# Reading a Minibinder Interface, Mutation by Mutation

The target is ABM domain-containing protein, from Alphaproteobacteria.

Target sequence: MTVARHYVMHAKDADGAALDNALRAIADAVRPLPGCEGVEMLRDLANERRFIFIERWTDVDAHKAAGALLDKSVIKAMMAALDGPPEGAYLDYLLR

Starting binder sequence: MEELAKKILNADEEELFLNMDDETYEKVEDFLYDNYSFGEDIDIFKRFYEIFEKRKELKKKKKQ

Here is the predicted structure of the unmutated complex.
């Protein structure tokens, strides 16, 4: 059963360019990994600095295993672009 | 370095990280990125971010 790893992040810069670039790099790195079913990146229409990043995984264990495969420099770039700590959750798809 | 990095989740050890010199703090940061996963260990990264911000605010207050 597909699970979503759902992140909420806020960009430090008003235009969000640094966070946008970092998240796109993460999406490219994650998409080919075992168990990944896709990635979606969204921006809040009412708050242009608020980003939602959603990874779809075959299960939670696939997401956990994938973390060890990601380049630390890309994660570090993402963290440097944040205004506030990131939030993350595992979500079940009740309706798609 | 591992023992020191693990203490970041311990609320009783916050002052250790706030008072840490910049060179040692940077080494802890490198260890965290080398040995923990953002996805799996997000709580560690959240706590690291919070400490980083508090250190930055403390430096601003000292300049005033």
């Amino acid at each position: 059963m597909t699970v979503a790893r759902h992140y909420v992040m806020h960009a430090k810069d008003a235009d969000g360019a640094a966070l946008d670039n970092a998240l796109r790099a993460i999406a490219d790195a994650v998409r080919p990994l075992p168990g990944c079913e896709g990635v979606e990146m969204l921006r809040d229409l009412a708050n242009e600095r608020r980003f939602i990043f959603i990874e779809r995984w075959t299960d939670v264990d696939a997401h956990k295993a994938a973390g060890a495969l990601l380049d630390k420099s890309v994660i570090k770039a993402m963290m440097a672009a944040l205004d506030g700590p990131p939030e993350g959750a595992y979500l079940d798809y009740l309706l798609r | 370095m591992e023992e020191l990095a693990k203490k970041i989740l311990n609320a009783d050890e916050e002052e250790l990280f706030l008072n840490m010199d910049d060179e040692t703090y940077e080494k802890v940061e490198d260890f965290l990125y080398d040995n923990y996963s953002f996805g799996e260990d997000i709580d560690i990264f959240k706590r690291f971010y919070e400490i980083f911000e508090k250190r930055k605010e403390l430096k601003k207050k000292k300049k005033q």

Every pose and every effect described here is computed, the effects being a structure prediction model's score of the interface; no experiment has confirmed any of them.

## Helix 3 and helix 4

The starting design is the current lead. On its helix 3, Tyr33 packs against the target's Lys72, Ile75 and Lys76. On helix 4, Tyr49 covers the target's Met79, Leu82, Gly84 and Pro85, and its side chain hydrogen-bonds to the backbone of Leu82 and Gly84. What happens with tyrosine 33 to phenylalanine plus tyrosine 49 to valine?

Prediction: the mutant is predicted to impair binding, so the lead stays. The model offers no pose it trusts, leaving no new contacts to read. A likely factor is that valine is small and cannot make tyrosine's side-chain hydrogen bonds, though the two mutations are not separated.

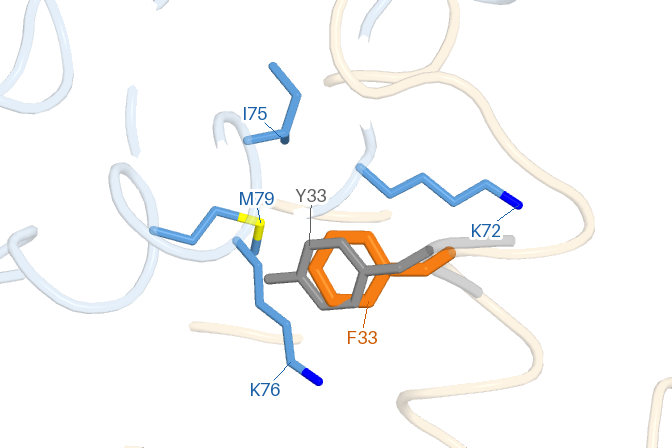
Tyrosine 33 to phenylalanine near the target's Lys72, Ile75, Lys76 and Met79, with the old side chain gray, the new one orange and the target's residues blue. Dashes in these pictures mark polar contacts in a single prediction; the text counts only contacts that most of the models share.

Binder Lys46, also on helix 4, packs on the target's Pro85 and Pro86 and forms a salt bridge with its Glu87. How does lysine 46 to tyrosine fare when tyrosine 49 again becomes valine?

Prediction: predicted affinity is much lower, and the lead is kept. The placement is again too uncertain to interpret. The mutant gives up both the salt bridge and Tyr49's hydrogen bonds, which may explain the drop, but it says little about tyrosine 46 by itself.

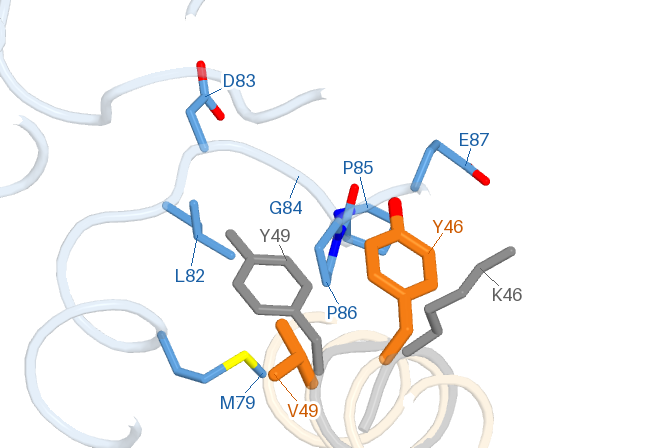
Lysine 46 to tyrosine and tyrosine 49 to valine, laid onto the earlier design's pose, near the target's Met79, Leu82, Gly84, Pro85 and Glu87.

## The connecting loop and its neighbours

Between the helices, binder Ser37 rests on the target's Gly67, while Phe38 reaches Tyr7, Ile75, Met78, Met79 and Pro86. What follows from serine 37 to asparagine with phenylalanine 38 to proline?

Prediction: the mutant is predicted to bind far more weakly and is dropped. With no reliable pose, the cause stays open; losing the large aromatic side chain is one possibility.

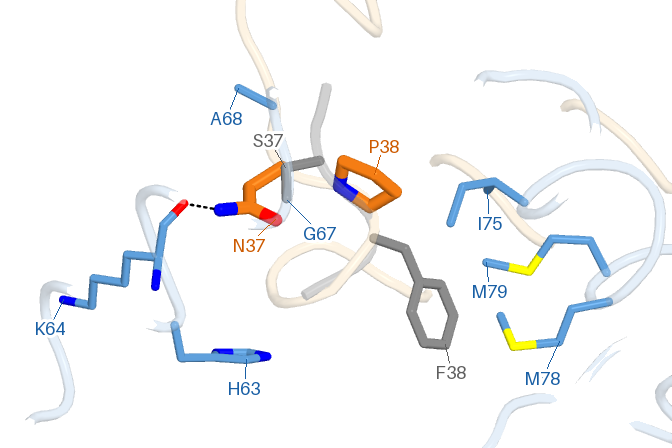
Serine 37 to asparagine and phenylalanine 38 to proline near the target's Lys64, Gly67, Ile75 and Met79.

Binder Ile42, at the start of helix 4, packs on the target's Tyr7 and Pro86. Would isoleucine 42 to leucine work alongside tyrosine 33 to phenylalanine, given Tyr33's contacts with Lys72, Ile75 and Lys76?

Prediction: the modelled interface deteriorates, so the lead is unchanged. Phe33 keeps its three contacts and adds Met79, whereas Leu42 makes only glancing contact with Tyr7, Pro86 and their neighbours. That looser fit at position 42 is the likelier reason.

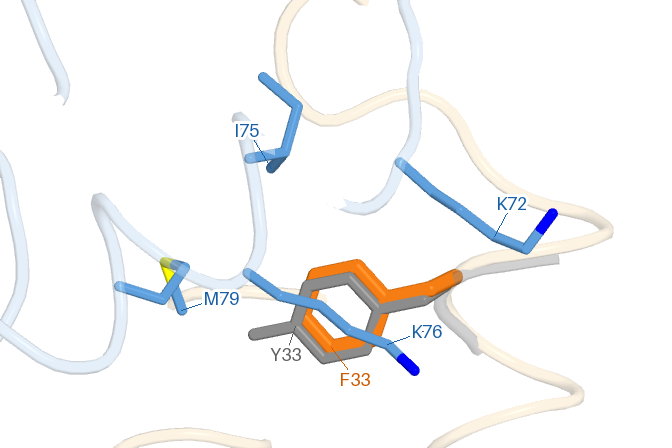
Tyrosine 33 to phenylalanine near the target's Lys72, Ile75, Lys76 and Met79.

Binder Glu40 packs on the target's Lys64, and Glu50, further along helix 4, lightly grazes Pro85. What do glutamate 40 to tyrosine and glutamate 50 to aspartate do together?

Prediction: predicted binding is essentially unchanged, and the lead stays. Tyr40 packs on Val60, Lys64 and Tyr90, and its backbone hydrogen-bonds to Arg5; Asp50 still only grazes Pro85. Phe38, however, loses Tyr7 and Met78, and Ser37 loses Gly67, so gains and losses may roughly cancel.

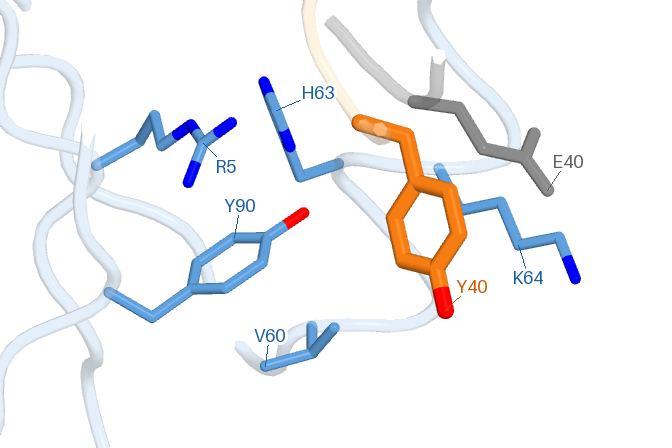
Glutamate 40 to tyrosine near the target's Arg5, Val60, Lys64 and Tyr90.

Two mutations already met separately are now paired: phenylalanine 38 to proline, giving up a side chain that touches Tyr7, Ile75, Met78, Met79 and Pro86, and lysine 46 to tyrosine, giving up the salt bridge with Glu87. Where does this pair lead?

Prediction: the mutant is predicted to improve binding and becomes the current lead. The whole pose shifts. Pro38 packs on Gly67 and Ile75, while Tyr46 takes over the patch Tyr49 used to cover: Met79, Leu82, Gly84 and Pro85, with a side-chain hydrogen bond to Gly84's backbone. Tyrosine plausibly suits this spot because its ring can pack while its hydroxyl bonds, but the two mutations share the credit.

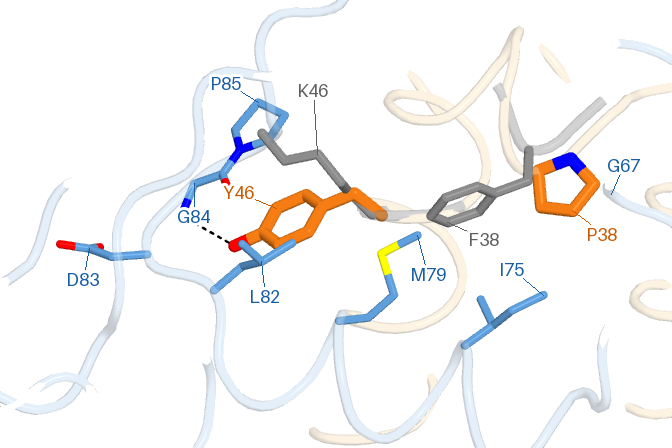
Phenylalanine 38 to proline and lysine 46 to tyrosine, the old binder laid onto the new pose, near the target's Gly67, Ile75, Met79, Leu82, Gly84 and Pro85.

## Around position 49

In this lead, Tyr49 sits on the target's Ile75, Lys76 and Met79, beside Tyr46 on its own patch. What if tyrosine 46 returns to lysine and tyrosine 49 becomes histidine?

Prediction: predicted affinity is much lower, and the lead holds. No confident arrangement emerges. Tyr46's patch is largely nonpolar, and this mutant removes both tyrosines at once, which probably leaves it poorly covered.

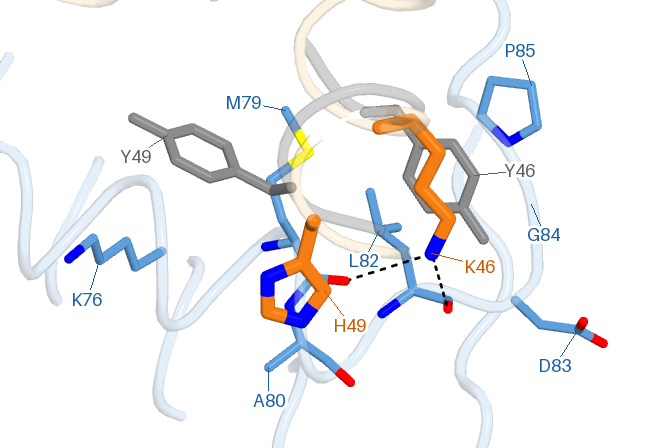
Tyrosine 46 to lysine and tyrosine 49 to histidine near the target's Lys76, Met79, Leu82, Gly84 and Pro85.

Binder Glu40 now forms a salt bridge with the target's Lys64, and its backbone hydrogen-bonds to Arg5. What is the effect of glutamate 40 to isoleucine with tyrosine 49 to tryptophan?

Prediction: the mutant is predicted to bind more weakly and is not carried forward. Ile40 still packs on Lys64 but, being uncharged, loses the salt bridge. Trp49 touches Lys76, Met79 and Ala80, no longer Ile75. The lost charge pairing may contribute; the mutant cannot isolate it.

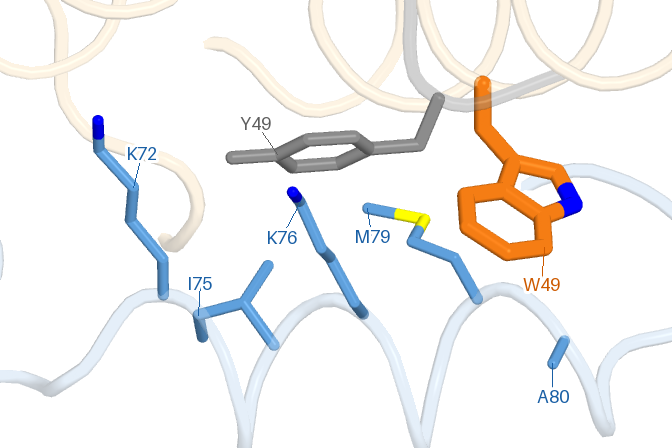
Tyrosine 49 to tryptophan near the target's Lys72, Ile75, Lys76, Met79 and Ala80.

Binder Glu29, on helix 3, packs on the target's Lys72 and forms a salt bridge with Lys76. What becomes of the interface with glutamate 29 to glutamine and tyrosine 49 to aspartate?

Prediction: predicted binding is greatly reduced, so the lead remains. The model cannot place this mutant with confidence. Aspartate is small and charged, a poor substitute for an aromatic ring on Ile75 and Met79, and glutamine cannot form Glu29's salt bridge.

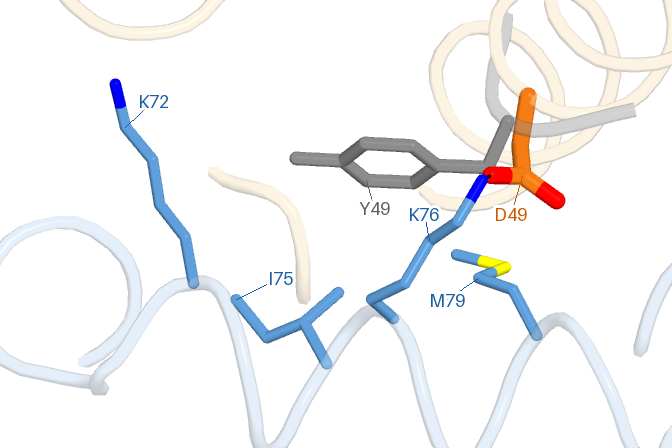
Tyrosine 49 to aspartate near the target's Lys72, Ile75, Lys76 and Met79.

## The loop and the inner face of helix 4

Binder Ser37 now packs on the target's Lys64 and hydrogen-bonds to its backbone, while Phe52, on helix 4, just brushes Lys76. How do serine 37 to threonine and phenylalanine 52 to methionine behave?

Prediction: the mutant is predicted to impair binding and is set aside. Thr37 only skims Lys64 and Gly67, without the hydrogen bond, and Met52 has no steady contact. Tyr33 and Tyr49 also lose Ile75. These small losses fit the result, without showing which matters most.

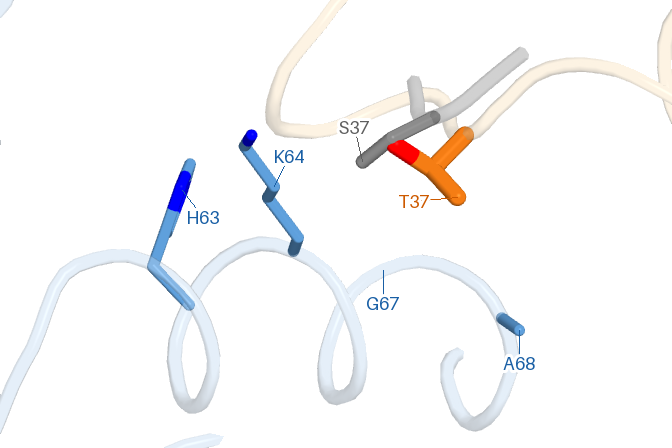
Serine 37 to threonine near the target's His63, Lys64, Gly67 and Ala68.

Binder Pro38 packs on the target's Gly67 and Ile75; Tyr46 holds Met79, Leu82, Gly84 and Pro85. What should one expect from proline 38 to aspartate with tyrosine 46 to glutamine?

Prediction: the modelled interface deteriorates badly, and the lead stands. No dependable pose results. Both newcomers are polar or charged where the target offers mostly nonpolar surface, a plausible reason.

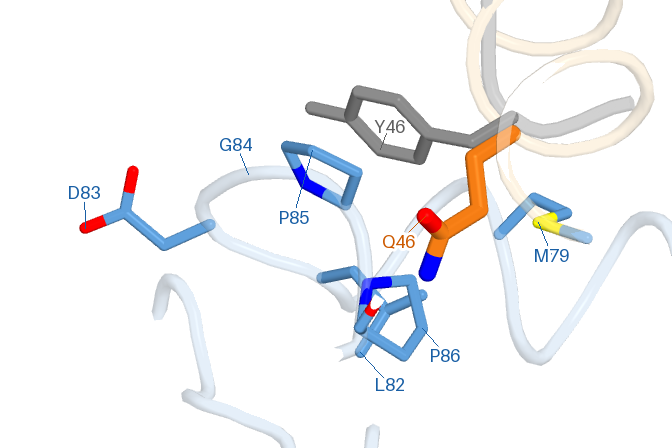
Tyrosine 46 to glutamine, laid onto the earlier design's pose, near the target's Met79, Leu82, Gly84 and Pro85.

Tyrosine 33 to phenylalanine and isoleucine 42 to leucine return together, this time in the shifted pose. Here Tyr33 packs on Lys72 and Ile75, and Ile42 on Tyr7, Met79 and Pro86. Does the context matter?

Prediction: the mutant is predicted to bind more tightly and becomes the current lead. Phe33 keeps both contacts, and Leu42 packs properly on Tyr7 and Pro86. Glu40 gains a hydrogen bond to Tyr90, though Glu29's salt bridge and Ser37's hydrogen bond disappear. The same pair scored worse in the original pose, so the shifted surroundings probably make the difference.

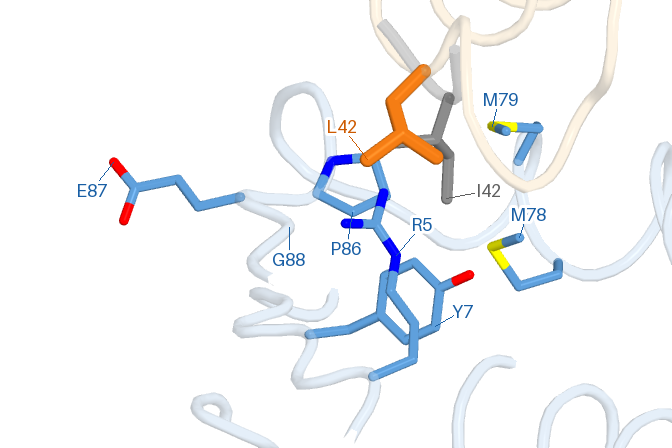
Isoleucine 42 to leucine near the target's Tyr7, Met79, Pro86 and Gly88.

Binder Tyr46 keeps its patch and its bond to Gly84's backbone, and Phe52 packs on the target's Lys76. What do tyrosine 46 to histidine and phenylalanine 52 to arginine change?

Prediction: predicted affinity is much lower, leaving the lead in place. The pose is not trustworthy. Arginine brings positive charge towards Lys76, which may repel it, and histidine is a smaller, more polar ring than tyrosine.

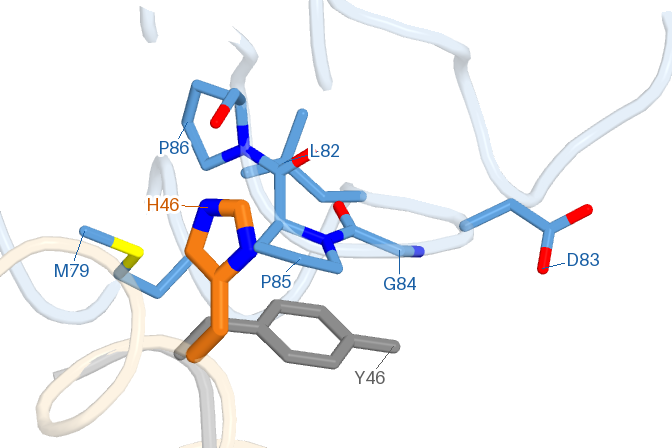
Tyrosine 46 to histidine, laid onto the earlier design's pose, near the target's Met79, Leu82, Gly84 and Pro85.

Binder Leu42 packs on the target's Tyr7 and Pro86, one helical turn from Tyr46. Suppose both become glutamine: leucine 42 to glutamine and tyrosine 46 to glutamine. What then?

Prediction: the mutant is predicted to bind far more weakly and is discarded. Nothing in its pose can be relied on. Glutamine is polar and lacks a ring, so it probably packs less well at both sites.

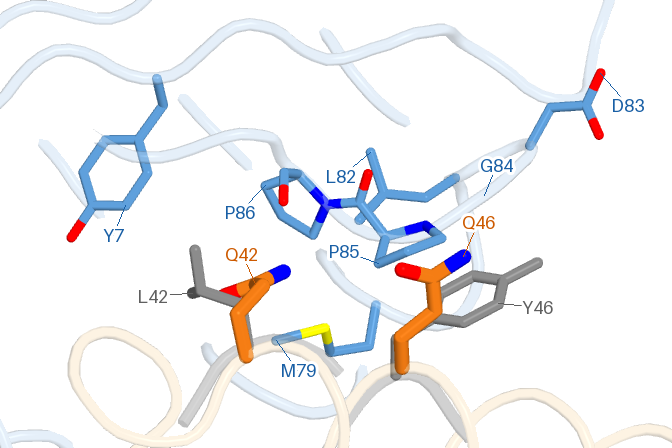
Leucine 42 to glutamine and tyrosine 46 to glutamine, laid onto the earlier design's pose, near the target's Tyr7, Met79, Leu82, Gly84, Pro85 and Pro86.

## From helix 3 across the loop to helix 4

With Leu42 on the target's Tyr7 and Pro86, and Tyr49 on Lys76 and Met79, what is the result of leucine 42 to isoleucine and tyrosine 49 to tryptophan?

Prediction: predicted binding is greatly reduced, and the lead is retained. Yet Ile42 touches Tyr7, Met78, Met79 and Pro86, and Trp49 reaches Lys76, Met79 and Ala80. Phe33 loses Ile75 and Glu40 loses its bond to Tyr90, but salt bridges appear elsewhere. The contacts do not account for so large a drop.

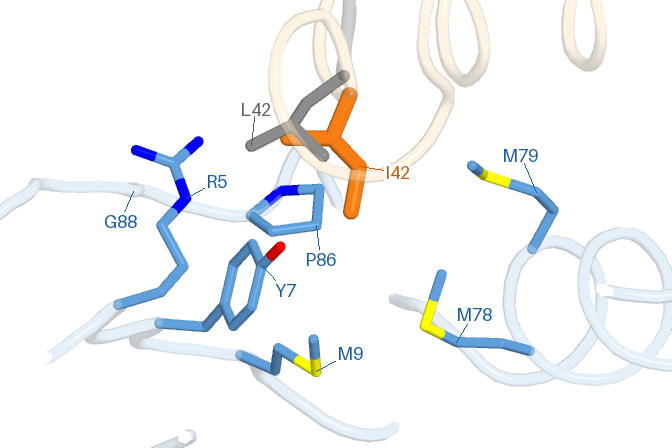
Leucine 42 to isoleucine near the target's Tyr7, Met78, Met79 and Pro86.

Binder Glu29 packs on the target's Lys72, while Glu40 packs on Lys64 and Tyr90 and hydrogen-bonds to Tyr90. How does the interface respond to glutamate 29 to serine and glutamate 40 to asparagine?

Prediction: the mutant is predicted to impair binding severely and goes no further. Ser29 has no lasting contact; Asn40 keeps the hydrogen bond but not the packing. Two negative charges near target lysines are gone, a likely contributor.

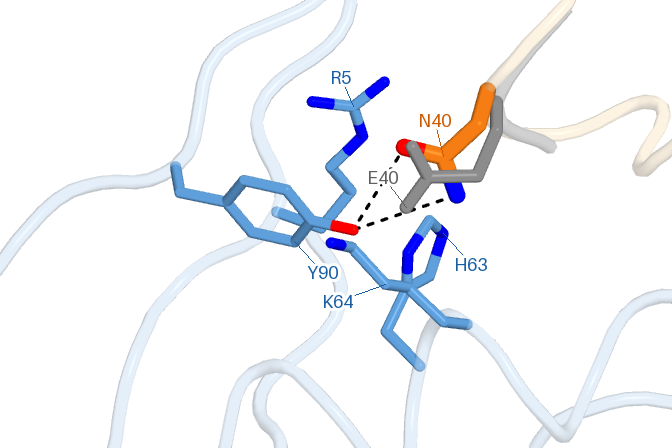
Glutamate 40 to asparagine near the target's Arg5, His63, Lys64 and Tyr90.

In the loop, binder Pro38 packs on the target's Gly67 and Ile75, and Gly39's backbone hydrogen-bonds to Arg5 and Tyr7. What comes of proline 38 to phenylalanine with glycine 39 to lysine?

Prediction: the modelled interface deteriorates sharply, so the lead is kept. Surprisingly, contacts increase: Phe38 adds Leu70, and Lys39 keeps the backbone bonds, packs on His63, Ala66 and Gly67, and forms a salt bridge with Glu55. The listed contacts offer no explanation; more contact need not mean a better score.

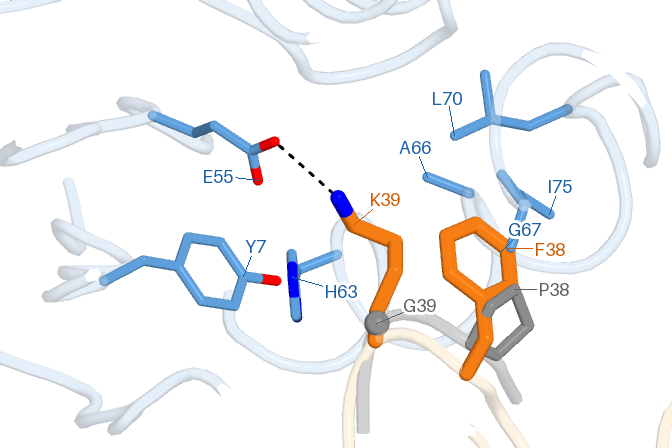
Proline 38 to phenylalanine and glycine 39 to lysine near the target's Tyr7, Glu55, His63, Gly67 and Ile75.

Binder Asp43 packs on the target's Pro85 and Phe45 on Met79, both from helix 4. What is the outcome of aspartate 43 to methionine and phenylalanine 45 to tryptophan?

Prediction: the mutant is predicted to bind much more weakly and is left behind. Met43 still packs on Pro85, but Trp45 scarcely meets Met79. Tryptophan's greater bulk may fit poorly there, though the mutations are not separated.

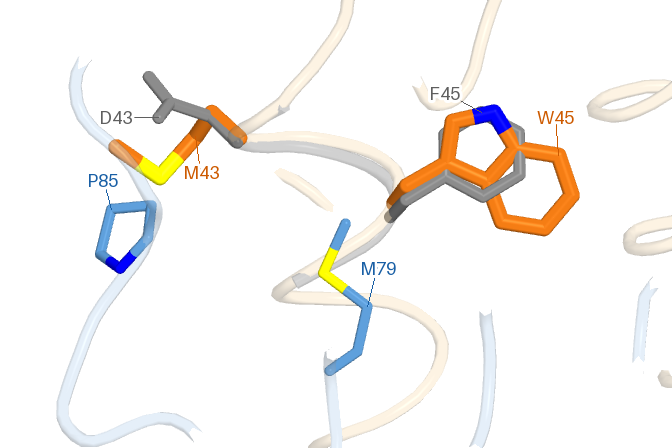
Aspartate 43 to methionine and phenylalanine 45 to tryptophan near the target's Met79 and Pro85.

Binder Ser37 only skims the target's Lys64 and Gly67, and Asp43 packs on Pro85. What do serine 37 to asparagine and aspartate 43 to arginine bring?

Prediction: predicted binding is improved, and this mutant becomes the current lead. Asn37's side chain hydrogen-bonds to Lys64's backbone, a contact Ser37 had lost, and Arg43 still packs on Pro85. The new bond is a plausible reason, but arginine's share is unknown.

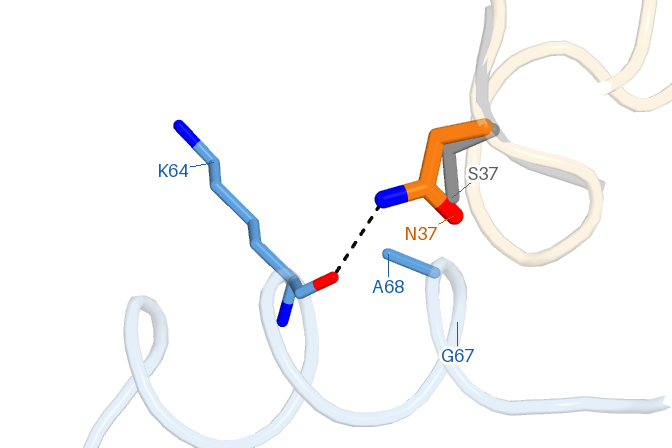
Serine 37 to asparagine near the target's Lys64, Gly67 and Ala68.

That last mutant is the best design overall, and its predicted binding is far better than the starting design's. It carries Phe33, Asn37, Pro38, Leu42, Arg43 and Tyr46.

Final binder sequence: MEELAKKILNADEEELFLNMDDETYEKVEDFLFDNYNPGEDLRIFYRFYEIFEKRKELKKKKKQ

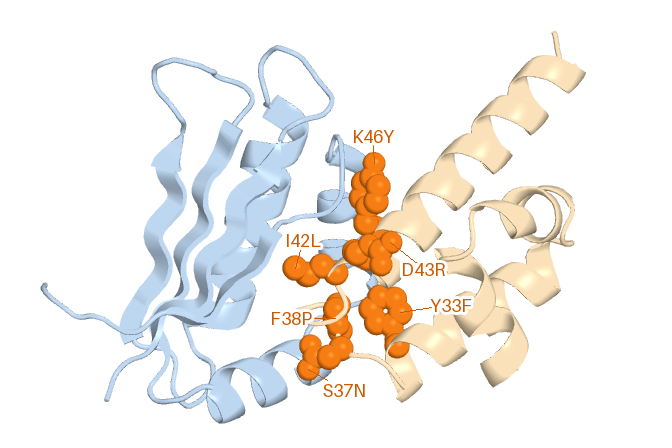
The whole final complex, with the target pale blue, the binder pale orange and the side chains that differ from the start as orange spheres.

## What this target wants from a binder

The predictions favor aromatic side chains along helix 4. Tyrosine at 46 covers Met79, Leu82, Gly84 and Pro85 while bonding to Gly84's backbone; lysine, glutamine and histidine there all score far worse in the shifted pose. Tyrosine at 49 and phenylalanine at 45 and 52 also look worth keeping, although every replacement came with a second mutation.

Near the target's Tyr7 and Pro86, position 42 favors a nonpolar side chain, with leucine preferred only in the shifted pose. Phenylalanine at 33 likewise helps only there, paired with that leucine.

In the loop, the predictions favor asparagine at 37, proline at 38 and glycine at 39, again as a set: asparagine and proline together fared badly in the original design. Glutamates at 29 and 40 suit the nearby lysines, although tyrosine at 40 was neutral at the start. Arginine at 43 is acceptable against Pro85, its own benefit unproven.

What to avoid, on these predictions, is polar or charged replacements on the nonpolar patches, positive charge beside Lys76, and counting contacts as if they guaranteed affinity. A mutation is best judged in its current pose, since the same change can score differently once the binder has shifted.